User: The target is a bacterial stage 0 sporulation protein A homolog.

Target sequence: MKTILIAEDDADLRMELKTLLEGEGYLVKEVDTYENTLERLLGTEADLLLLDINLPGLNGEELLRRFRREKQTPVIMLTSRTAEADEVLSMSYGADDYITKPYHPAILLLRIAAVFRRMNPANQNLFWGDLSVHPAKGVLTKGKQEVVLTKNEMIIFETLLSKAGQIVSRDELMTALWDNEKYVNDNALTVNISRLRSKLADLGCDGTIETRKKQGYILWNSEDI

Starting minibinder: SLTPAEDARLLRYYVAEFLQEFGWLKEAYEAGDREDFRETRDILREFMRALEGELPEFNRRNQRYLRRLMREGRRYIREHSQ

Backbone model:
Amino acid sequence: MKTILIAEDDADLRMELKTLLEGEGYLVKEVDTYENTLERLLGTEADLLLLDINLPGLNGEELLRRFRREKQTPVIMLTSRTAEADEVLSMSYGADDYITKPYHPAILLLRIAAVFRRMNPANQNLFWGDLSVHPAKGVLTKGKQEVVLTKNEMIIFETLLSKAGQIVSRDELMTALWDNEKYVNDNALTVNISRLRSKLADLGCDGTIETRKKQGYILWNSEDI
Amino acid sequence: SLTPAEDARLLRYYVAEFLQEFGWLKEAYEAGDREDFRETRDILREFMRALEGELPEFNRRNQRYLRRLMREGRRYIREHSQ
């Protein structure tokens, strides 16, 4: 169940939003005071924030800018102007979308759903130079070429990539494999590294993983090759 | 199944990794570093055990070559584990 936090000073609009969102199965939290608003927003857990751009005595865009220094919670701005809704200002401060007032209930719900879909971690791709890493599909791509990785090979590559340019110990790699699969075939790390190297070579990326005696393995940064 | 080129490439990486670990094992023995020898030996044993399970993916010639390498590694470990 997703929680939506509302920062809106208009009590009628706030109740309207709450009724709509609760009817769709969301938990709704409200900020009904604007003293210490940033502190209250930071102190309240939510999956998405609906933030009015015009709060009494407070610039909602500046509030968003300050909020973004601490949290990456998805934010949809509520605005009364179309020009403000199109403006670089809201998006440059880190808003994920905006909605003009008065809003159509169906459009609001569609935009909320779209934001939640974009923030799903399983759909995010990773990159190493011009190599694209697709964890959900289990593939690596470079240009038009594609290779399929096993689950273990992908876990190893992601773990190395998260610390590119740094040594990743054998224990770290074994821990990552263990946490993601109860039956890691016995003692497969060295075999999986060799298989991963062979598949990287198929993409023209050989020589990218180095064995560091007793320490572990390192994936060099793409610019260091 | 693997193409002949893919078979040869995978073999190359397995052989390179084996020879690297085996070389480090020999270096540890010659240096008299018993802890390094034990740790490197355990890694090489782990690799040989896993590699045994991967042999069916190769043609028979390459299987025989890998088996010969592993026999040499096992013999060395047996002879120098004192």
């Amino acid at each position: 169940m997703k929680t939506i936090l509302i920062a809106e000073d208009d009590a009628d609009l706030r109740m309207e939003l709450k009724t709509l969102l609760e009817g769709e199965g969301y938990l709704v939290k409200e900020v009904d005071t604007y003293e210490n608003t940033l502190e209250r927003l930071l102190g309240t857990e939510a999956d998405l924030l609906l933030l009015d751009i015009n709060l009494p005595g407070l610039n909602g865009e500046e509030l968003l800018r300050r909020f973004r220094r601490e949290k990456q919670t998805p934010v949809i701005m509520l605005t009364s102007r179309t020009a403000e809704a199109d403006e670089v200002l809201s998006m440059s401060y880190g808003a994920d979308d905006y909605i003009t007032k008065p809003y159509h209930p169906a459009i609001l719900l569609l935009r909320i759903a779209a934001v939640f879909r974009r923030m799903n971690p399983a759909n995010q791709n990773l990159f190493w130079g011009d190599l694209s890493v697709h964890p959900a599909k289990g593939v690596l791509t470079k240009g038009k070429q594609e290779v399929v990785l096993t689950k273990n090979e992908m876990i190893i590559f992601e773990t190395l990539l998260s610390k590119a340019g740094q040594i990743v110990s054998r224990d770290e790699l074994m821990t990552a494999l263990w946490d993601n699969e109860k039956y890691v075939n016995d003692n497969a790390l060295t075999v999986n590294i060799s298989r991963l190297r062979s598949k990287l070579a198929d993409l023209g990326c050989d020589g990218t993983i180095e064995t560091r005696k007793k320490q572990g393995y390192i994936l060099w940064n793409s610019e260091d090759i | 199944s693997l193409t002949p080129a893919e078979d040869a490439r995978l073999l190359r990486y397995y052989v390179a990794e084996f020879l690297q670990e085996f070389g480090w094992l020999k270096e540890a023995y010659e240096a008299g570093d018993r802890e390094d020898f034990r740790e490197t030996r355990d890694i090489l044993r782990e690799f040989m055990r896993a590699l045994e399970g991967e042999l069916p993916e190769f043609n028979r010639r390459n299987q025989r070559y890998l088996r010969r390498l592993m026999r040499e590694g096992r013999r060395y470990i047996r002879e120098h584990s004192q």

All structures and binding effects here are computed by a model, not measured.

The first variant is Y13Q/E17D/E46R/A50H. Binder Y13 lies against target R197, S198 and A201, while E17 touches T190 and pairs with R197. Binder E46 pairs with target R170, and A50 rests on A188 and V191. What happens?

Model: It is a poorer predicted binder, with no reliable placement on the target. E46R may turn attraction to R170 into repulsion, though four simultaneous substitutions obscure the cause.

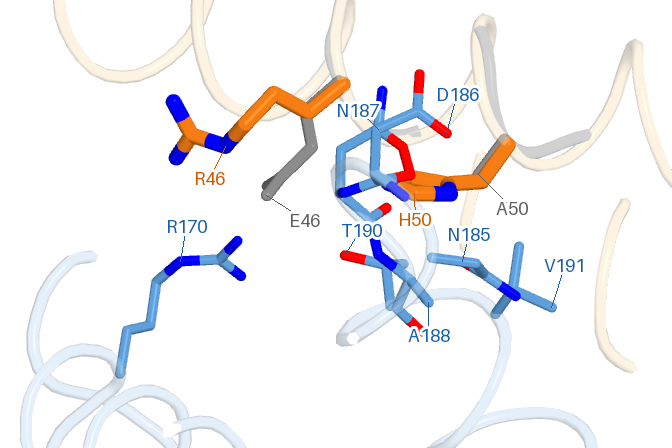
A50H and E46R overlaid on the parent's pose near target R170, A188 and V191, with old side chains gray, new ones orange and target residues blue. In every panel, a dashed line is a polar contact in that particular model; the text follows the consensus of the predictions, so the two can differ.

User: What about L10H/Y13L/E39Q/F47V? Besides Y13, this replaces L10 against target R195, E39 paired with K214, and F47 against T190 and V191.

Model: The calculation disfavors it, and its docking is uncertain. Smaller side chains and a lost charge could both contribute.

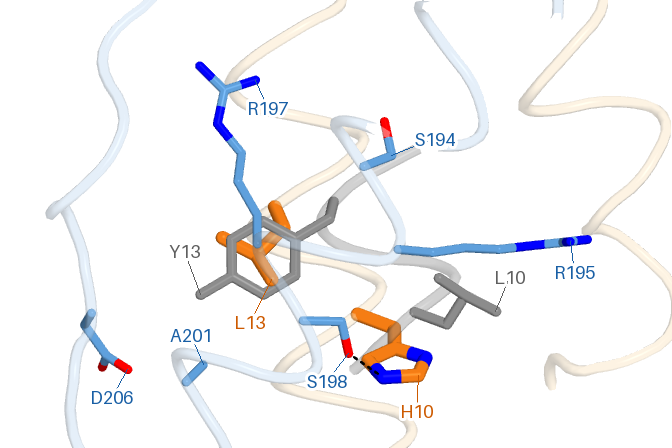
Y13L and L10H near target R195, R197, S198 and A201.

User: And Y13R alone, replacing the ring against target R197, S198 and A201?

Model: That is expected to hurt. No dependable pose emerges, but a positive charge beside target R197 is plausibly unwelcome.

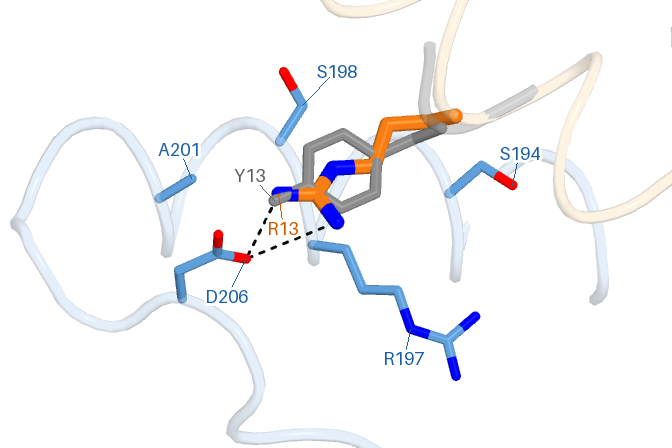
Y13R near target R197, S198 and A201.

User: R9Q/E39N changes the binder residues forming salt bridges with target D202 and K214. How does it fare?

Model: It is about level by the score, so the parent stays. Q9 hydrogen-bonds to target S198 and D202. N39 makes no lasting contact, but binder D33 picks up K214, which may compensate.

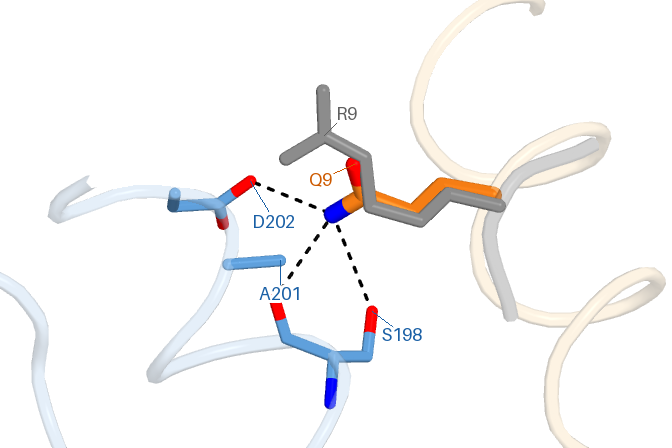
R9Q near target S198, A201 and D202.

User: Next is Y13S/E21S/R49L/A50N. Alongside the Y13 and A50 contacts, binder E21 grazes target T211 and R49 pairs with D186.

Model: This is expected to be a weaker binder. The model cannot place it with confidence, leaving the responsible substitution unclear.

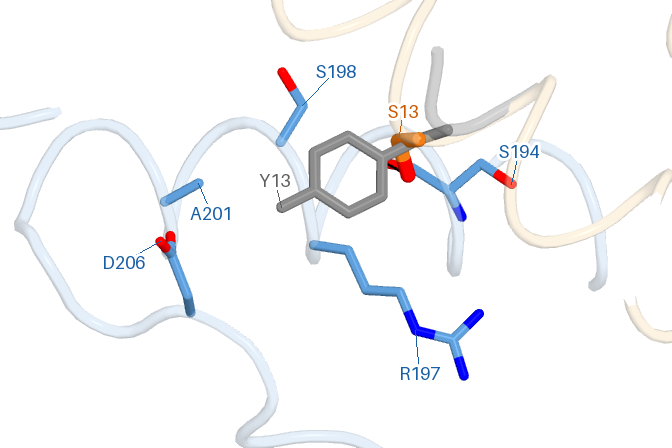
Y13S near target R197, S198 and A201.

User: How about I43E/A50G? Binder I43 leans on target R170, and A50 on A188 and V191.

Model: It is inferior by the score and lacks a trustworthy pose. Glutamate could in principle pair with R170, but losing hydrophobic packing or loosening the helix with glycine may matter more.

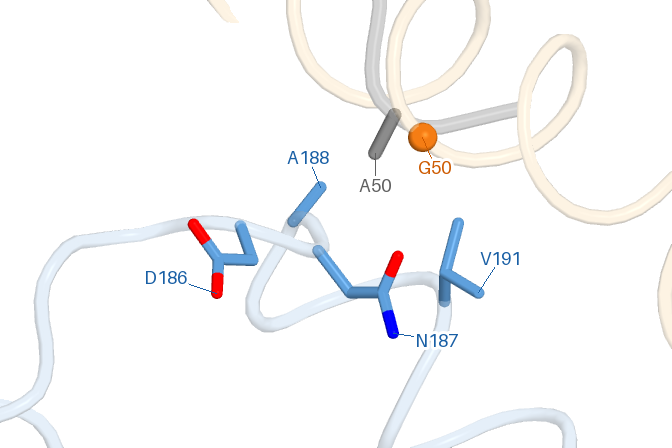
A50G near target A188 and V191.

User: And R9M/A50L, replacing the partner of target D202 and the methyl group against A188 and V191?

Model: This variant is disfavored, with no convincing bound arrangement. Leucine may crowd the target, and methionine cannot make R9's polar contact.

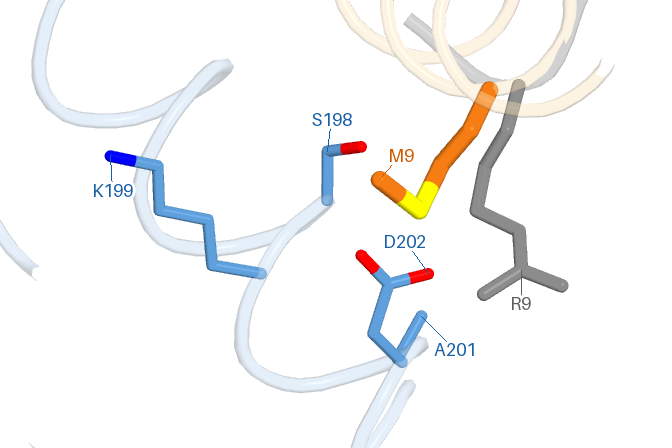
R9M overlaid on the parent's pose near target S198, A201 and D202.

User: What does E17F do? Binder E17 touches target T190 and forms a salt bridge with R197.

Model: It gives a poorer predicted binder whose position is unresolved. The likely costs are losing the charge pair and forcing a ring into a polar site.

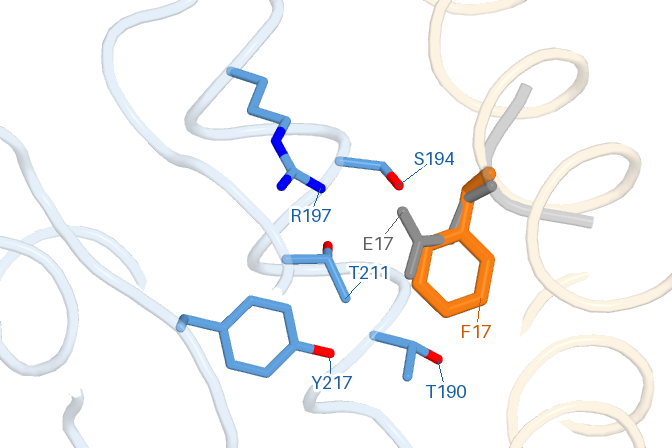
E17F near target T190, R197 and T211.

User: Now Y14F/A50G. Binder Y14 lies on target V191 and S194 and hydrogen-bonds to R195, while A50 touches A188 and V191.

Model: The calculation favors this pair, and it becomes the parent. F14 keeps the V191 and S194 contacts without the hydrogen bond, and G50 only brushes N187 and V191. The ring seems to matter more than its hydroxyl. A50G also appeared in a disfavored variant, so its effect may depend on accompanying substitutions.

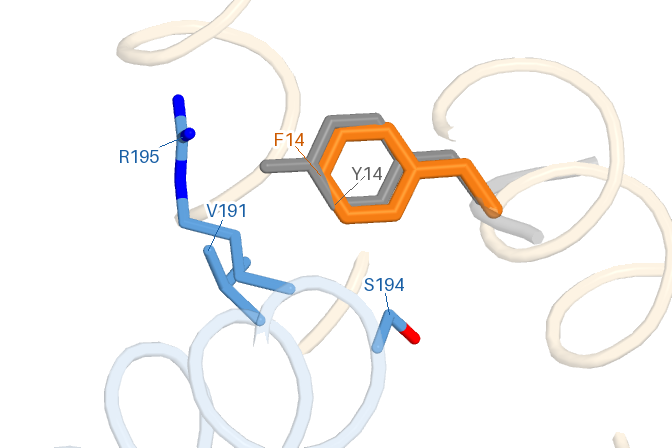
Y14F near target V191, S194 and R195.

User: What about E46G/R49N? In this parent, binder E46 sits against target D186 and N187, and R49 skims N187.

Model: It is a better predicted binder, and both substitutions carry forward. N49 settles against N187, which G46 hardly reaches. Removing an acid beside target D186 may relieve repulsion, though neither substitution is tested alone.

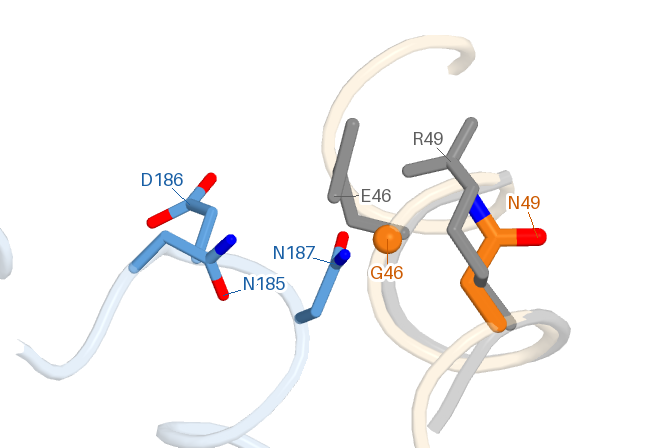
E46G and R49N near target N185, D186 and N187.

User: And Q20L, where the binder's glutamine just reaches target T211?

Model: The prediction is essentially unchanged, and the parent stays. L20 and binder E17 both now lie against T211, but the added contact brings no clear benefit.

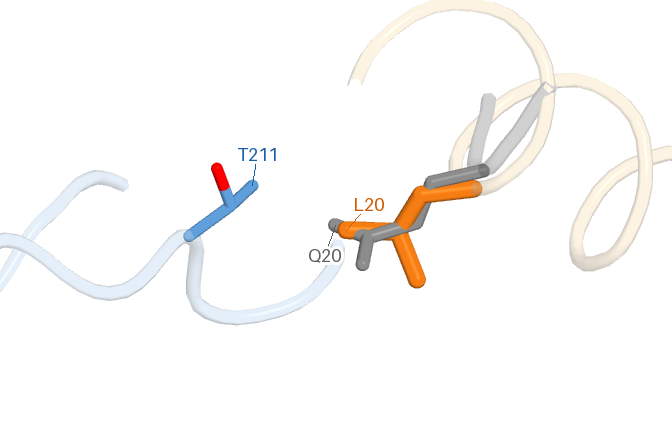
Q20L beside target T211.

User: Next comes Y13A/Q20L/T40I/D42A. Binder Y13 covers target R197, S198 and A201, Q20 grazes T211, T40 grazes K213 and K214, and D42 has no consistent partner.

Model: The combination is superior by the score and becomes the parent. A13 touches target S194, L20 meets T211, and I40 lies against K213 and K214, while A42 makes no stable contact. Binder L10's backbone gains a hydrogen bond to S198. Alanine may let the helix sit closer, and isoleucine may suit the lysines' hydrocarbon stems. Q20L alone was neutral, and the others cannot be separated, but tyrosine at 13 is evidently dispensable here.

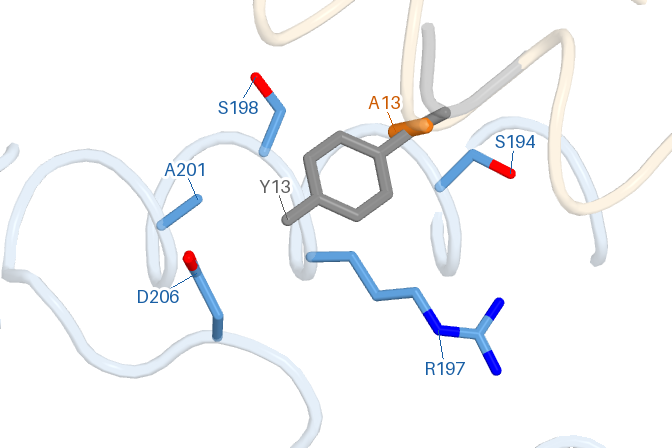
Y13A near target S194, R197, S198 and A201.

User: What happens with E57D? Binder E57 forms a salt bridge with target R195.

Model: It is expected to help and is kept. D57 retains the bridge, while binder L10 loses contact with R195, and A13 with S194. The shorter acid might hold R195 differently, but these contacts do not explain the gain.

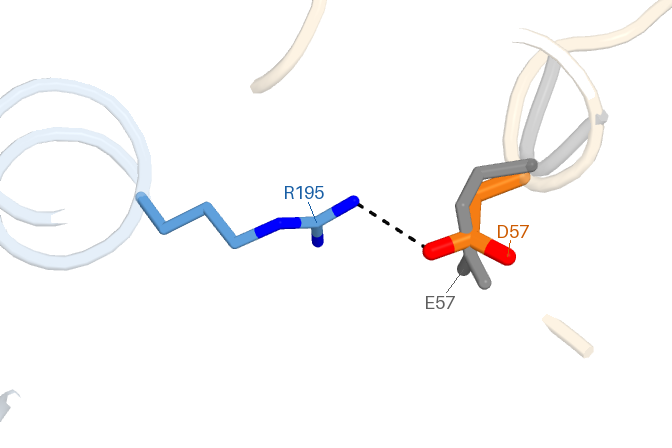
E57D beside target R195.

User: And F14N/D36G/F47Y/D57L? Binder F14 touches target V191, S194 and R195, and F47 touches T190 and V191. D36 pairs with K214, and D57 with R195.

Model: This is expected to be a far weaker binder, with no credible pose. Removing two salt bridges while altering both rings around V191 probably costs too much, though individual effects are unknown.

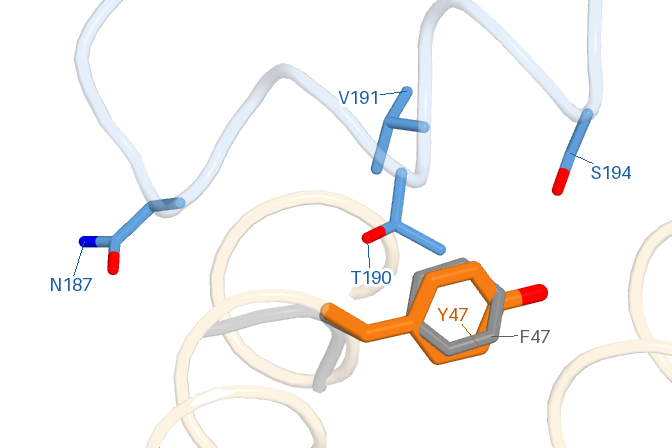
F47Y overlaid on the parent's pose near target T190, V191 and S194.

User: How does R9H/L11N fare? Binder R9 lies against target A201 and D202 and forms a salt bridge with D202, whereas L11 has no persistent contact.

Model: It is favored by the calculation and carried forward. H9 keeps the A201 contact and hydrogen-bonds to D202, which binder E6 now also rests against. N11 has no steady partner. A compact hydrogen-bonding residue may suit position 9, though L11N could contribute indirectly.

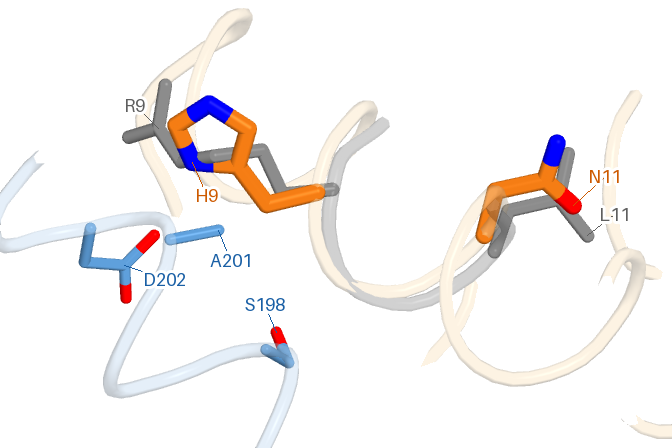
R9H and L11N, shown with target S198, A201 and D202.

User: Which design is best overall, and what does this target want?

Model: The R9H/L11N variant is best, a far better predicted binder than the start, with a confidently modelled interface.

Its sequence: SLTPAEDAHLNRAFVAEFLLEFGWLKEAYEAGDREDFREIRAILRGFMNGLEGELPDFNRRNQRYLRRLMREGRRYIREHSQ

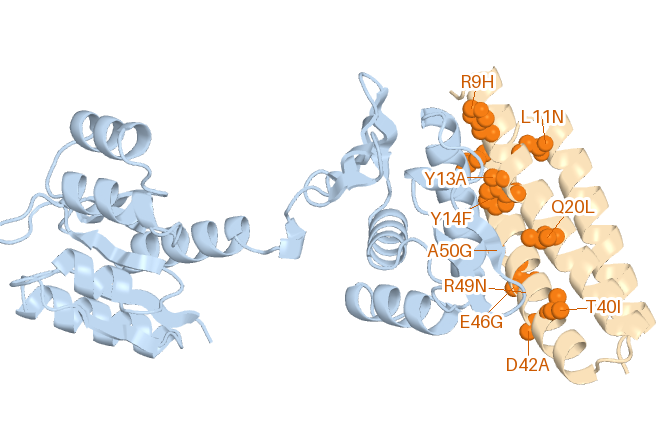
The final complex, with the target pale blue, the binder pale orange and side chains that differ from the start as orange spheres.

The predictions favor hydrophobic packing bordered by acids. Binder F14 and F47 cover target V191, while L20, W24, I40 and I43 lie along the T211 to K214 stretch and R170. Binder E17 pairs with target R197, E54 and D57 with R195, and D36 and E39 with K214. The favored combinations also have small residues at binder positions 13, 46 and 50, and a hydrogen-bonding side chain at 9 facing target D202.

The clearest things to avoid are arginine at 13 and phenylalanine in place of E17, each disfavored on its own. Evidence from combined substitutions also cautions against larger residues at 50, and against stripping away acids and the packing around target V191 together.